# Mutating an antibody Fv against a DUF4224 protein

The target is a DUF4224 domain-containing protein from Pseudomonadaceae, possibly a single domain of it. The binding site combines helical surface with loop backbone.

Target sequence: MMLLTPEEVADLTGYRKHSAQIRWLDAQQIPYLVGGDGRAKVLRAPLIERLGGSYAQLSTEQEPQLRLDRVQPSKR

Starting Fv: VH: QVQLVQSGAEVKKTGSSVKVSCKASGYTLDHDIVHWVRQAPGQALEWMGHFHVPINFTKYNDKFKGRVTLTVDRSMSTAYMELSSLRSEDTAMYYCKTNLGRETYWGQGTMVTVSS VL: DIVMTQSPDSLAVSLGERATINCKSSQSLYYSEYGINYLTWYQQKPGQPPKLLIYWNSNRLSGVPDRFSGSGSGTDFTLTISSLQAEDVAVYYCQNSRYATRTFGQGTKVEIK

In silico complex, binder last:
């Protein structure tokens, strides 16, 4: 999966409320894209590389590259 | 007042272990990524690892080859760094660090001196 | 591990003048899907823990004066202090924050000439 699932974002941040998730990501300087629905979209690969997980430990299936042309990284 | 307060200076012999505490004051360590960084006298900073509290995940700098153990006691709001099989080159100032809100917080540092 | 190399090792600059610190990484810190460089700058004054100044190469942390700016991309980065103040005397470190093992440059000591 290219993006973290909503459940994975909740686990990552420890928050269920979307605005708190965004504030937490900003605080940690973890980048994310803002979707058309205003929610944070976190790319899996660079997050895992930064956290120290193995690429093989996450998933072995390759996903098609998603086009994220309507979202922007945080400017904070 | 948000602070990270570390345990006091330590003098250790080679081959022993040291455990440095880092207590959060004014909040609880429930949503933190706690980093540990050391600095030998007059030297550059060196990242030792981090503890990701929300997912209970720890990543170490492989340079230490399993000599470092990071833990968090959430009930005490305290992070710990334990370094085993101490060598003289482990003499350094040890810092804990976290980001909270719009700020980066560092502990005051714990000097660990290792002698034979 | 990514090796971070700073230049110069020390720098003397007159008050009000421009200070320029260079940092080179052994691998690119750019991630194209976010359009960011994972490069962090720290300031450390004598007897104090380090203080984060800039993350993602160009984003100042809250409370950091505008005279501090980061530029560059990929493997070559620059910290600029546009008008050096007395309180800016410190050692400055660049840091790779792209991969799990964070690595720091050796530091650049900035002094008043």

VH covers target Asp11 to Tyr15, Trp24 to Gln29 and Leu51, while VL spans Gln29 to Arg50. Numbering is sequential along each chain. Binder residues are marked VH or VL, and unmarked residues are the target's.

All structures and binding effects here are computed, not measured. Each step mutates the parent sequence, the best design so far, which is replaced only by an improvement.

## 1. VH Asn99Gln, VL Tyr31Phe and VL Tyr34Asn

VH Asn99 hydrogen-bonds to Ala27, Gln28 and Gln29, VL Tyr31 rests on Pro46, and VL Tyr34 bonds to the Pro31 and Leu43 backbone. Relative to the parent sequence, these mutations greatly weaken the predicted association. VH Gln99 keeps only its backbone bond to Gln28, VL Phe31 stays on Pro46, and VL Asn34 meets only Val71. The lost bonds may matter, but no mutation is isolated.

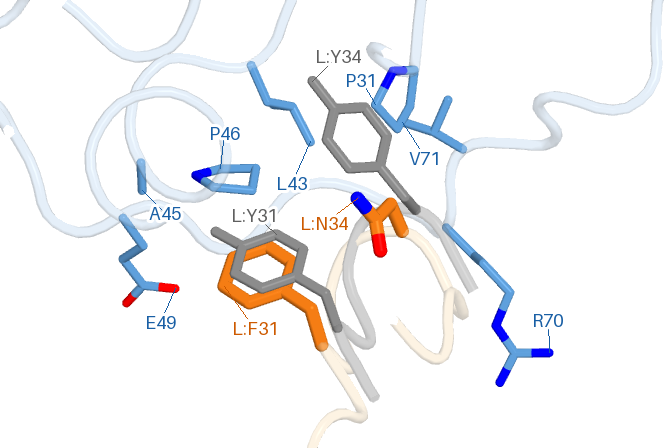
VL Tyr34Asn and Tyr31Phe near Pro31, Leu43, Pro46 and Val71, with old side chains gray, new ones orange and target residues blue. The close-ups each come from a single predicted structure, whose polar contacts are dashed; the text follows the consensus of the predictions, so the two can differ.

## 2. VL Tyr31Gly, Tyr55Ser and Asn59Tyr

VL Tyr31 touches Pro46, framework VL Tyr55 touches Gln29, and VL Asn59 has no stable contact. This variant's modelled binding is much weaker than the parent's. VL Ser55 still reaches Gln29, but neither other replacement engages the target. VH also loses hydrogen bonds to Thr13, Gln29 and Leu51, suggesting a disturbance across the interface.

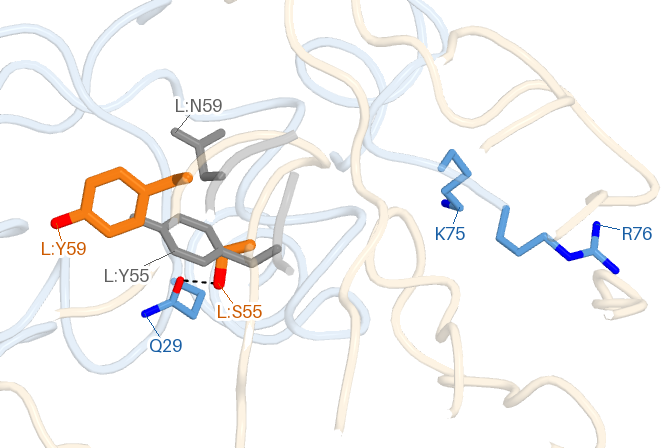
VL Tyr55Ser and Asn59Tyr with Gln29, Lys75 and Arg76.

## 3. VL Ala100Leu

VL Ala100, in CDR-L3, forms a backbone-to-backbone hydrogen bond with Glu49. Predicted affinity falls sharply with leucine, and no reliable binding geometry emerges. Such close backbone approach probably leaves too little room for it.

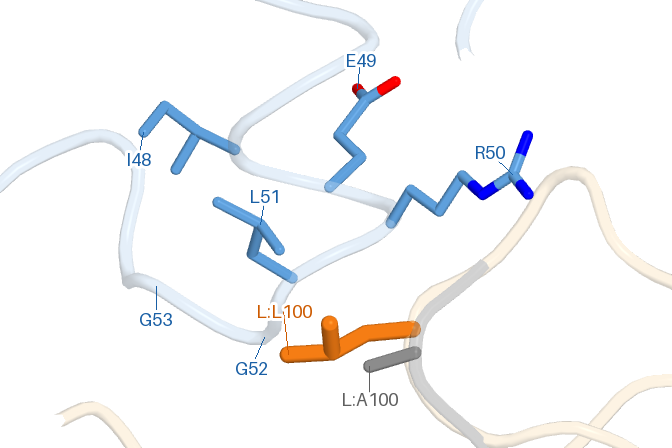
VL Ala100Leu laid onto the parent's pose, near Glu49, Arg50 and Leu51.

## 4. VL Tyr38Phe

VL Tyr38, in CDR-L1, lies against Pro31. Modelling suggests that the binder gains affinity with phenylalanine, and this becomes the parent sequence. The ring now contacts Arg50 too, and the VL Ser97 backbone bonds to Arg50, although some packing elsewhere is lost. Removing the hydroxyl may let the surfaces settle closer.

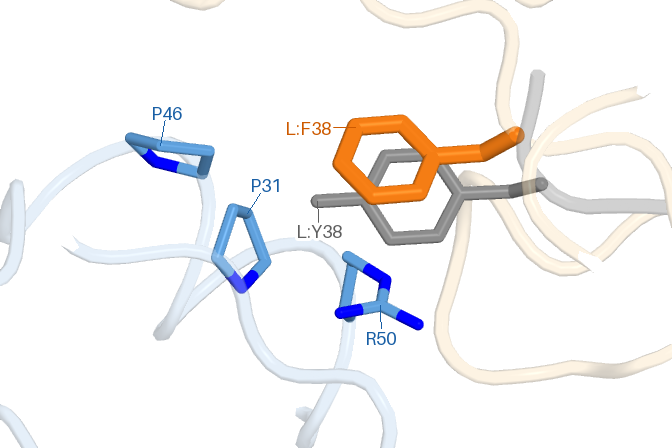
VL Tyr38Phe with Pro31, Pro46 and Arg50.

## 5. VL Glu33Pro

VL Glu33 only grazes Leu43. With proline here, the target is expected to find an essentially unchanged partner. The faint contact persists, so this position seems to contribute little.

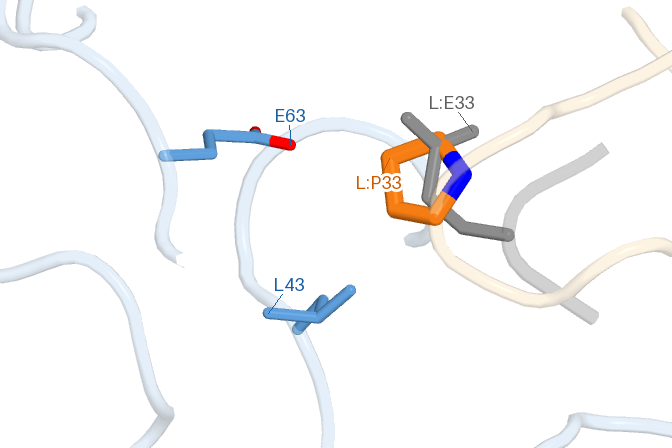
VL Glu33Pro with Leu43 and Glu63.

## 6. VL Leu61Ala

VL Leu61, in CDR-L2, brushes Gln29. Relative to the parent sequence, alanine weakens the predicted association. That contact disappears, as does VH Asn99's bond to Ala27. The larger side chain may help support the neighbouring interface.

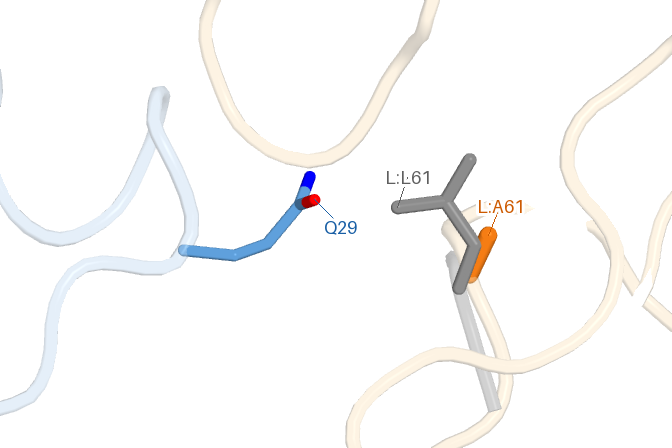
VL Leu61Ala beside Gln29.

## 7. VL Tyr99Phe

VL Tyr99, in CDR-L3, leans on Glu49. The variant's computed binding is on par with the parent's. Phenylalanine makes the same contact, so the hydroxyl appears dispensable.

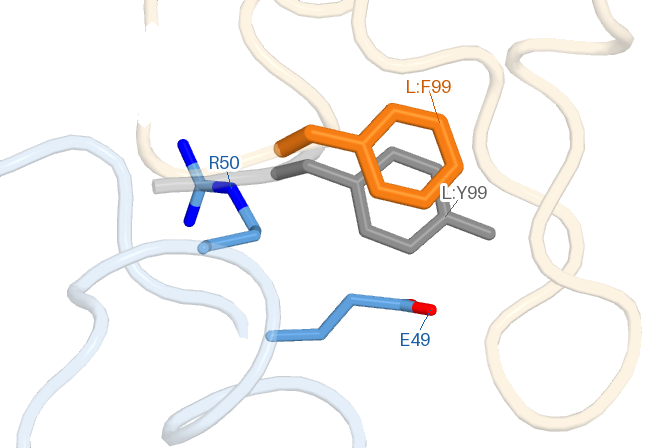
VL Tyr99Phe with Glu49 and Arg50.

## 8. VL Phe38Ala

VL Phe38 contacts Pro31 and Arg50. With alanine, predicted affinity falls. Neither contact survives, and new packing elsewhere does not compensate. With step 4, this suggests that the position needs the ring's bulk without its hydroxyl.

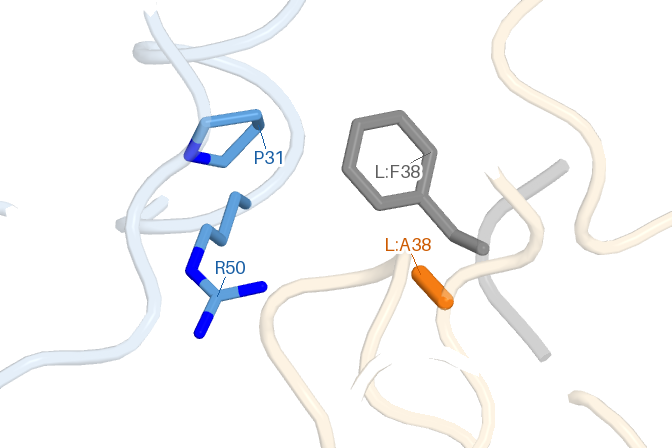
VL Phe38Ala with Pro31 and Arg50.

## 9. VH Asn99Glu

VH Asn99, in CDR-H3, bonds to the Ala27 backbone and, through its own backbone, to Gln28. Modelling suggests a large loss of affinity with glutamate. Only the Gln28 bond remains. Charged glutamate cannot donate to a carbonyl, and since glutamine also loses Ala27 in step 1, length probably matters too.

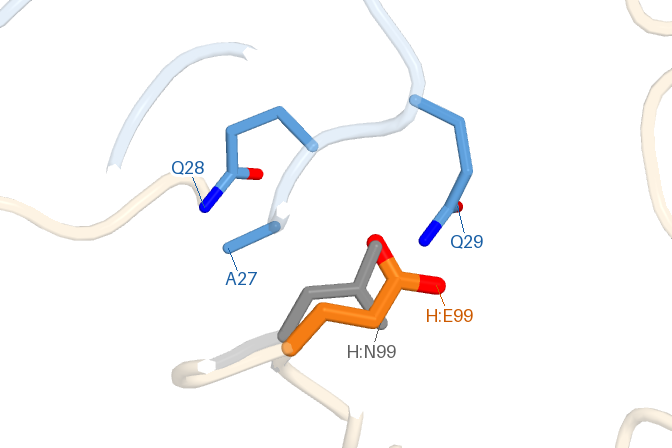
VH Asn99Glu with Ala27, Gln28 and Gln29.

## 10. VL Tyr31Leu, Leu61Phe and Arg98Tyr

VL Tyr31 contacts Pro46, VL Leu61 brushes Gln29, and VL Arg98 forms a salt bridge with Glu49. With these mutations, the target is predicted to find a far looser partner. The first two contacts persist, but VL Tyr98 only skims Glu49 and Arg50. The missing salt bridge is a plausible, unisolated cause.

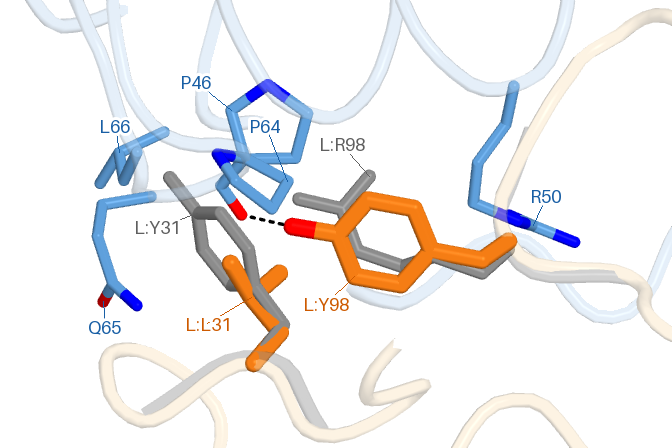
VL Tyr31Leu and Arg98Tyr near Pro46 and Arg50, with the old binder laid onto the new pose.

## 11. VH His31Gly

VH His31, in CDR-H1, bonds to the Thr13 and Gly14 backbone and packs against Gly14 and Tyr15. Relative to the parent sequence, glycine greatly weakens the modelled association. Only a main-chain bond to Trp24 survives, and the binder shifts. The imidazole probably anchors this end of the site.

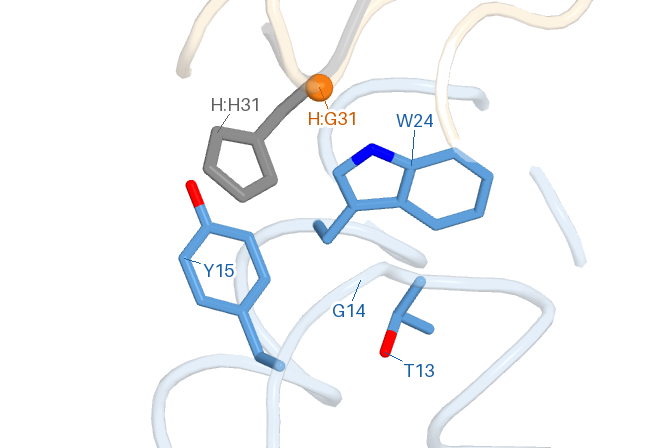
VH His31Gly with Thr13, Gly14, Tyr15 and Trp24.

## 12. VL Trp56Leu

VL Trp56, in CDR-L2, bonds to the Gln29 backbone and covers Gln29, Pro31 and Pro73. The variant's predicted binding is far weaker than the parent's. Leucine scarcely reaches Gln29, and the binder moves. It offers neither the indole's donor nor its broad face, which likely explains the loss.

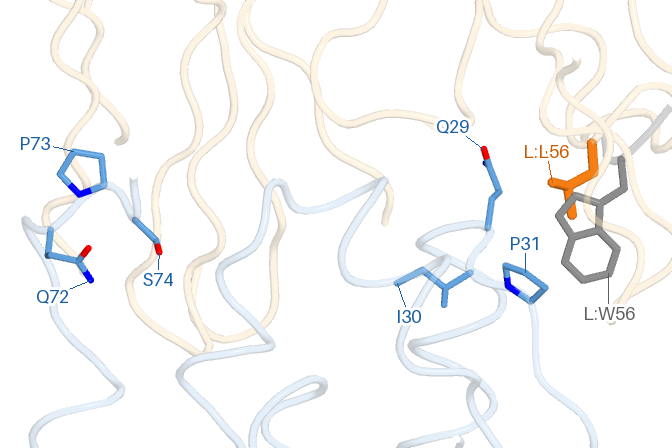
VL Trp56Leu with Gln29, Pro31 and Pro73.

## 13. VL Tyr31Trp

VL Tyr31, in CDR-L1, rests on Pro46. With tryptophan, computed affinity falls steeply. The new ring touches Ala45, Pro46 and Glu49, so lost contact is not the explanation. Its bulk may be hard to accommodate.

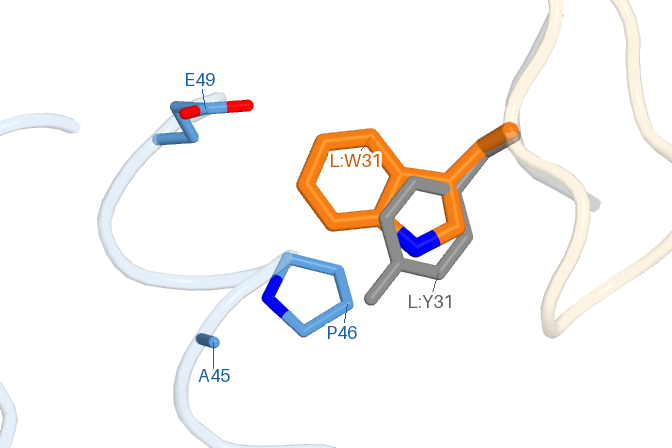
VL Tyr31Trp near Ala45, Pro46 and Glu49, with the old binder laid onto the new pose.

## 14. VL Glu33Pro, Leu61Gln and Arg98Ser

VL Glu33 and VL Leu61 lightly touch Leu43 and Gln29 respectively, while VL Arg98 pairs with Glu49. Modelling suggests that the binder loses much of its affinity, and it finds no dependable placement. The proline alone is neutral in step 5, so suspicion falls on the other two mutations. Serine cannot form the salt bridge.

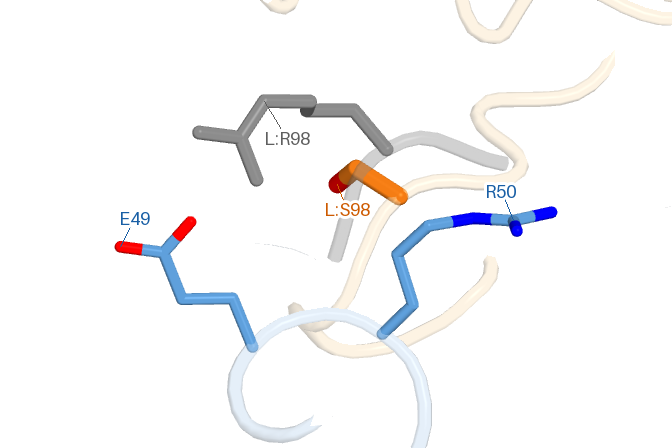
VL Arg98Ser laid onto the parent's pose, beside Glu49 and Arg50.

## 15. VH Phe57Leu, VL Ile36Trp and VL Tyr99Val

VH Phe57 contacts Gly52, VL Ile36 contacts Pro31, and VL Tyr99 contacts Glu49. With these mutations, the target is expected to find a looser partner. VL Trp36 has no stable contact, VL Val99 grazes Glu49 and Arg50, and VH Leu57 grazes target Tyr55. Poorer VL packing may be responsible, though the effects cannot be separated.

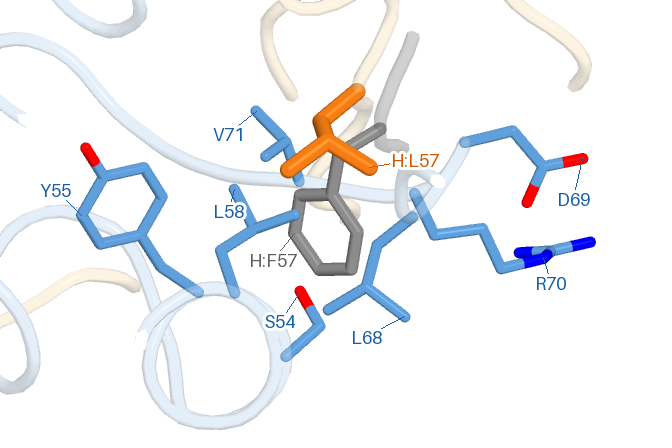
VH Phe57Leu with target Ser54, Tyr55 and Leu58.

## 16. VL Leu61Ile

VL Leu61 sits at the edge of Gln29. Relative to the parent sequence, isoleucine leaves the predicted association about the same. It keeps the light contact that alanine loses, suggesting that similar aliphatic bulk suffices.

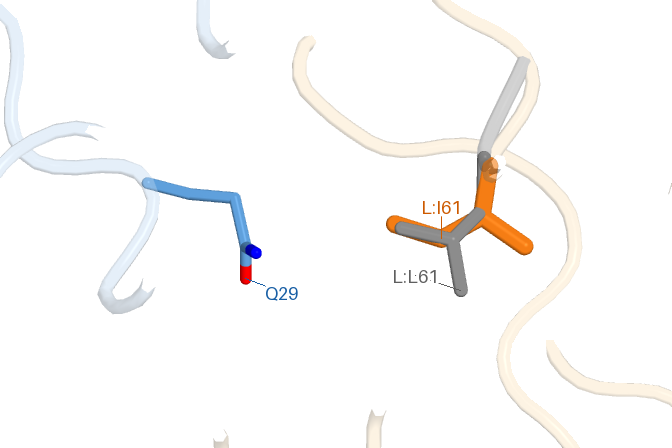
VL Leu61Ile beside Gln29.

## 17. VH Phe57Ala, VL Tyr31Glu and VL Tyr99Phe

VH Phe57 lies on Gly52, VL Tyr31 on Pro46 and VL Tyr99 on Glu49. This variant's modelled binding is stronger than the parent's, and all three mutations carry forward. Both VL contacts persist. VH Ala57 just touches Ser54 and VH Lys59 leaves Gly52, while target Tyr55 gains packing from VH His52 and VH Ile55 and a hydrogen bond from VH His52. Removing the VH ring may make room for that tyrosine. VL Tyr99Phe alone is neutral in step 7, but neither other mutation is isolated.

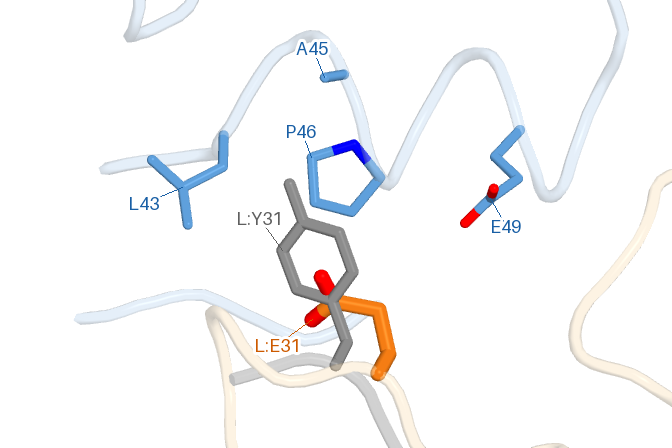
VL Tyr31Glu with Leu43, Ala45, Pro46 and Glu49.

## 18. VL Tyr34Ile

VL Tyr34 bonds to the Pro31 and Leu43 backbone and packs against both, plus Tyr32 and Pro46. With isoleucine, predicted affinity stays level, so the parent sequence stands. The bonds vanish, but contact with both prolines remains. Nonpolar packing may be enough here, which argues against blaming these bonds for step 1.

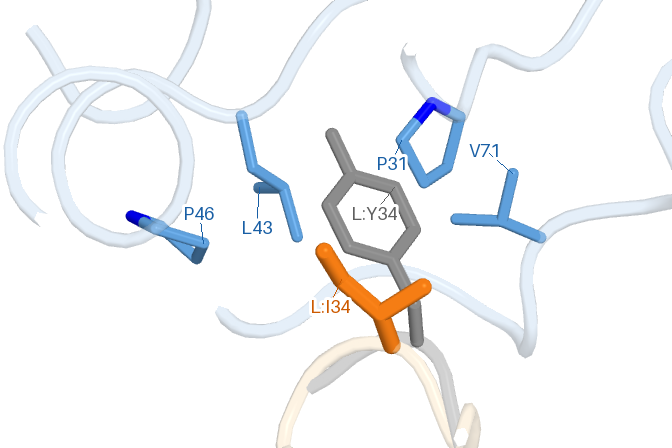
VL Tyr34Ile near Pro31, Leu43 and Pro46, with the old binder laid onto the new pose.

## The resulting design

The best design comes from step 17 and carries VH Phe57Ala with VL Tyr31Glu, Tyr38Phe and Tyr99Phe. It is predicted to bind far better than the starting Fv, with a confidently modelled interface.

Final Fv: VH: QVQLVQSGAEVKKTGSSVKVSCKASGYTLDHDIVHWVRQAPGQALEWMGHFHVPINATKYNDKFKGRVTLTVDRSMSTAYMELSSLRSEDTAMYYCKTNLGRETYWGQGTMVTVSS VL: DIVMTQSPDSLAVSLGERATINCKSSQSLYESEYGINFLTWYQQKPGQPPKLLIYWNSNRLSGVPDRFSGSGSGTDFTLTISSLQAEDVAVYYCQNSRFATRTFGQGTKVEIK

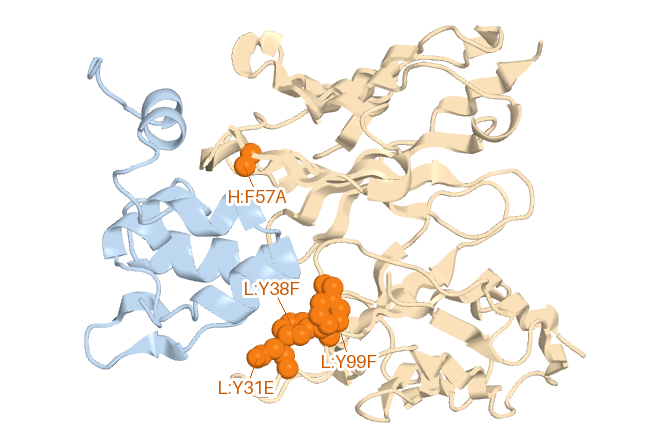
The final complex, with the target pale blue, the binder pale orange and side chains that differ from the start as orange spheres.

## What this target wants

The predictions favor side chains that hydrogen-bond to exposed target backbone: VH His31 at Thr13, the short amide of VH Asn99 at Ala27, and VL Trp56 at Gln29. Around Pro31 they favor nonpolar surface, with phenylalanine at VL 38 and tyrosine or isoleucine at VL 34. Near Glu49 they favor a small VL Ala100 and, on evidence from combined mutations only, a positive VL Arg98.

VL 61 suits leucine or isoleucine, VL 99 takes tyrosine or phenylalanine, and VL 33 tolerates proline. Alanine at VH 57 and glutamate at VL 31 are supported only in combination. The models disfavor trimming VH His31, VL Phe38, VL Trp56 or VL Leu61, lengthening VH Asn99, and adding bulk at VL 31 or VL 100.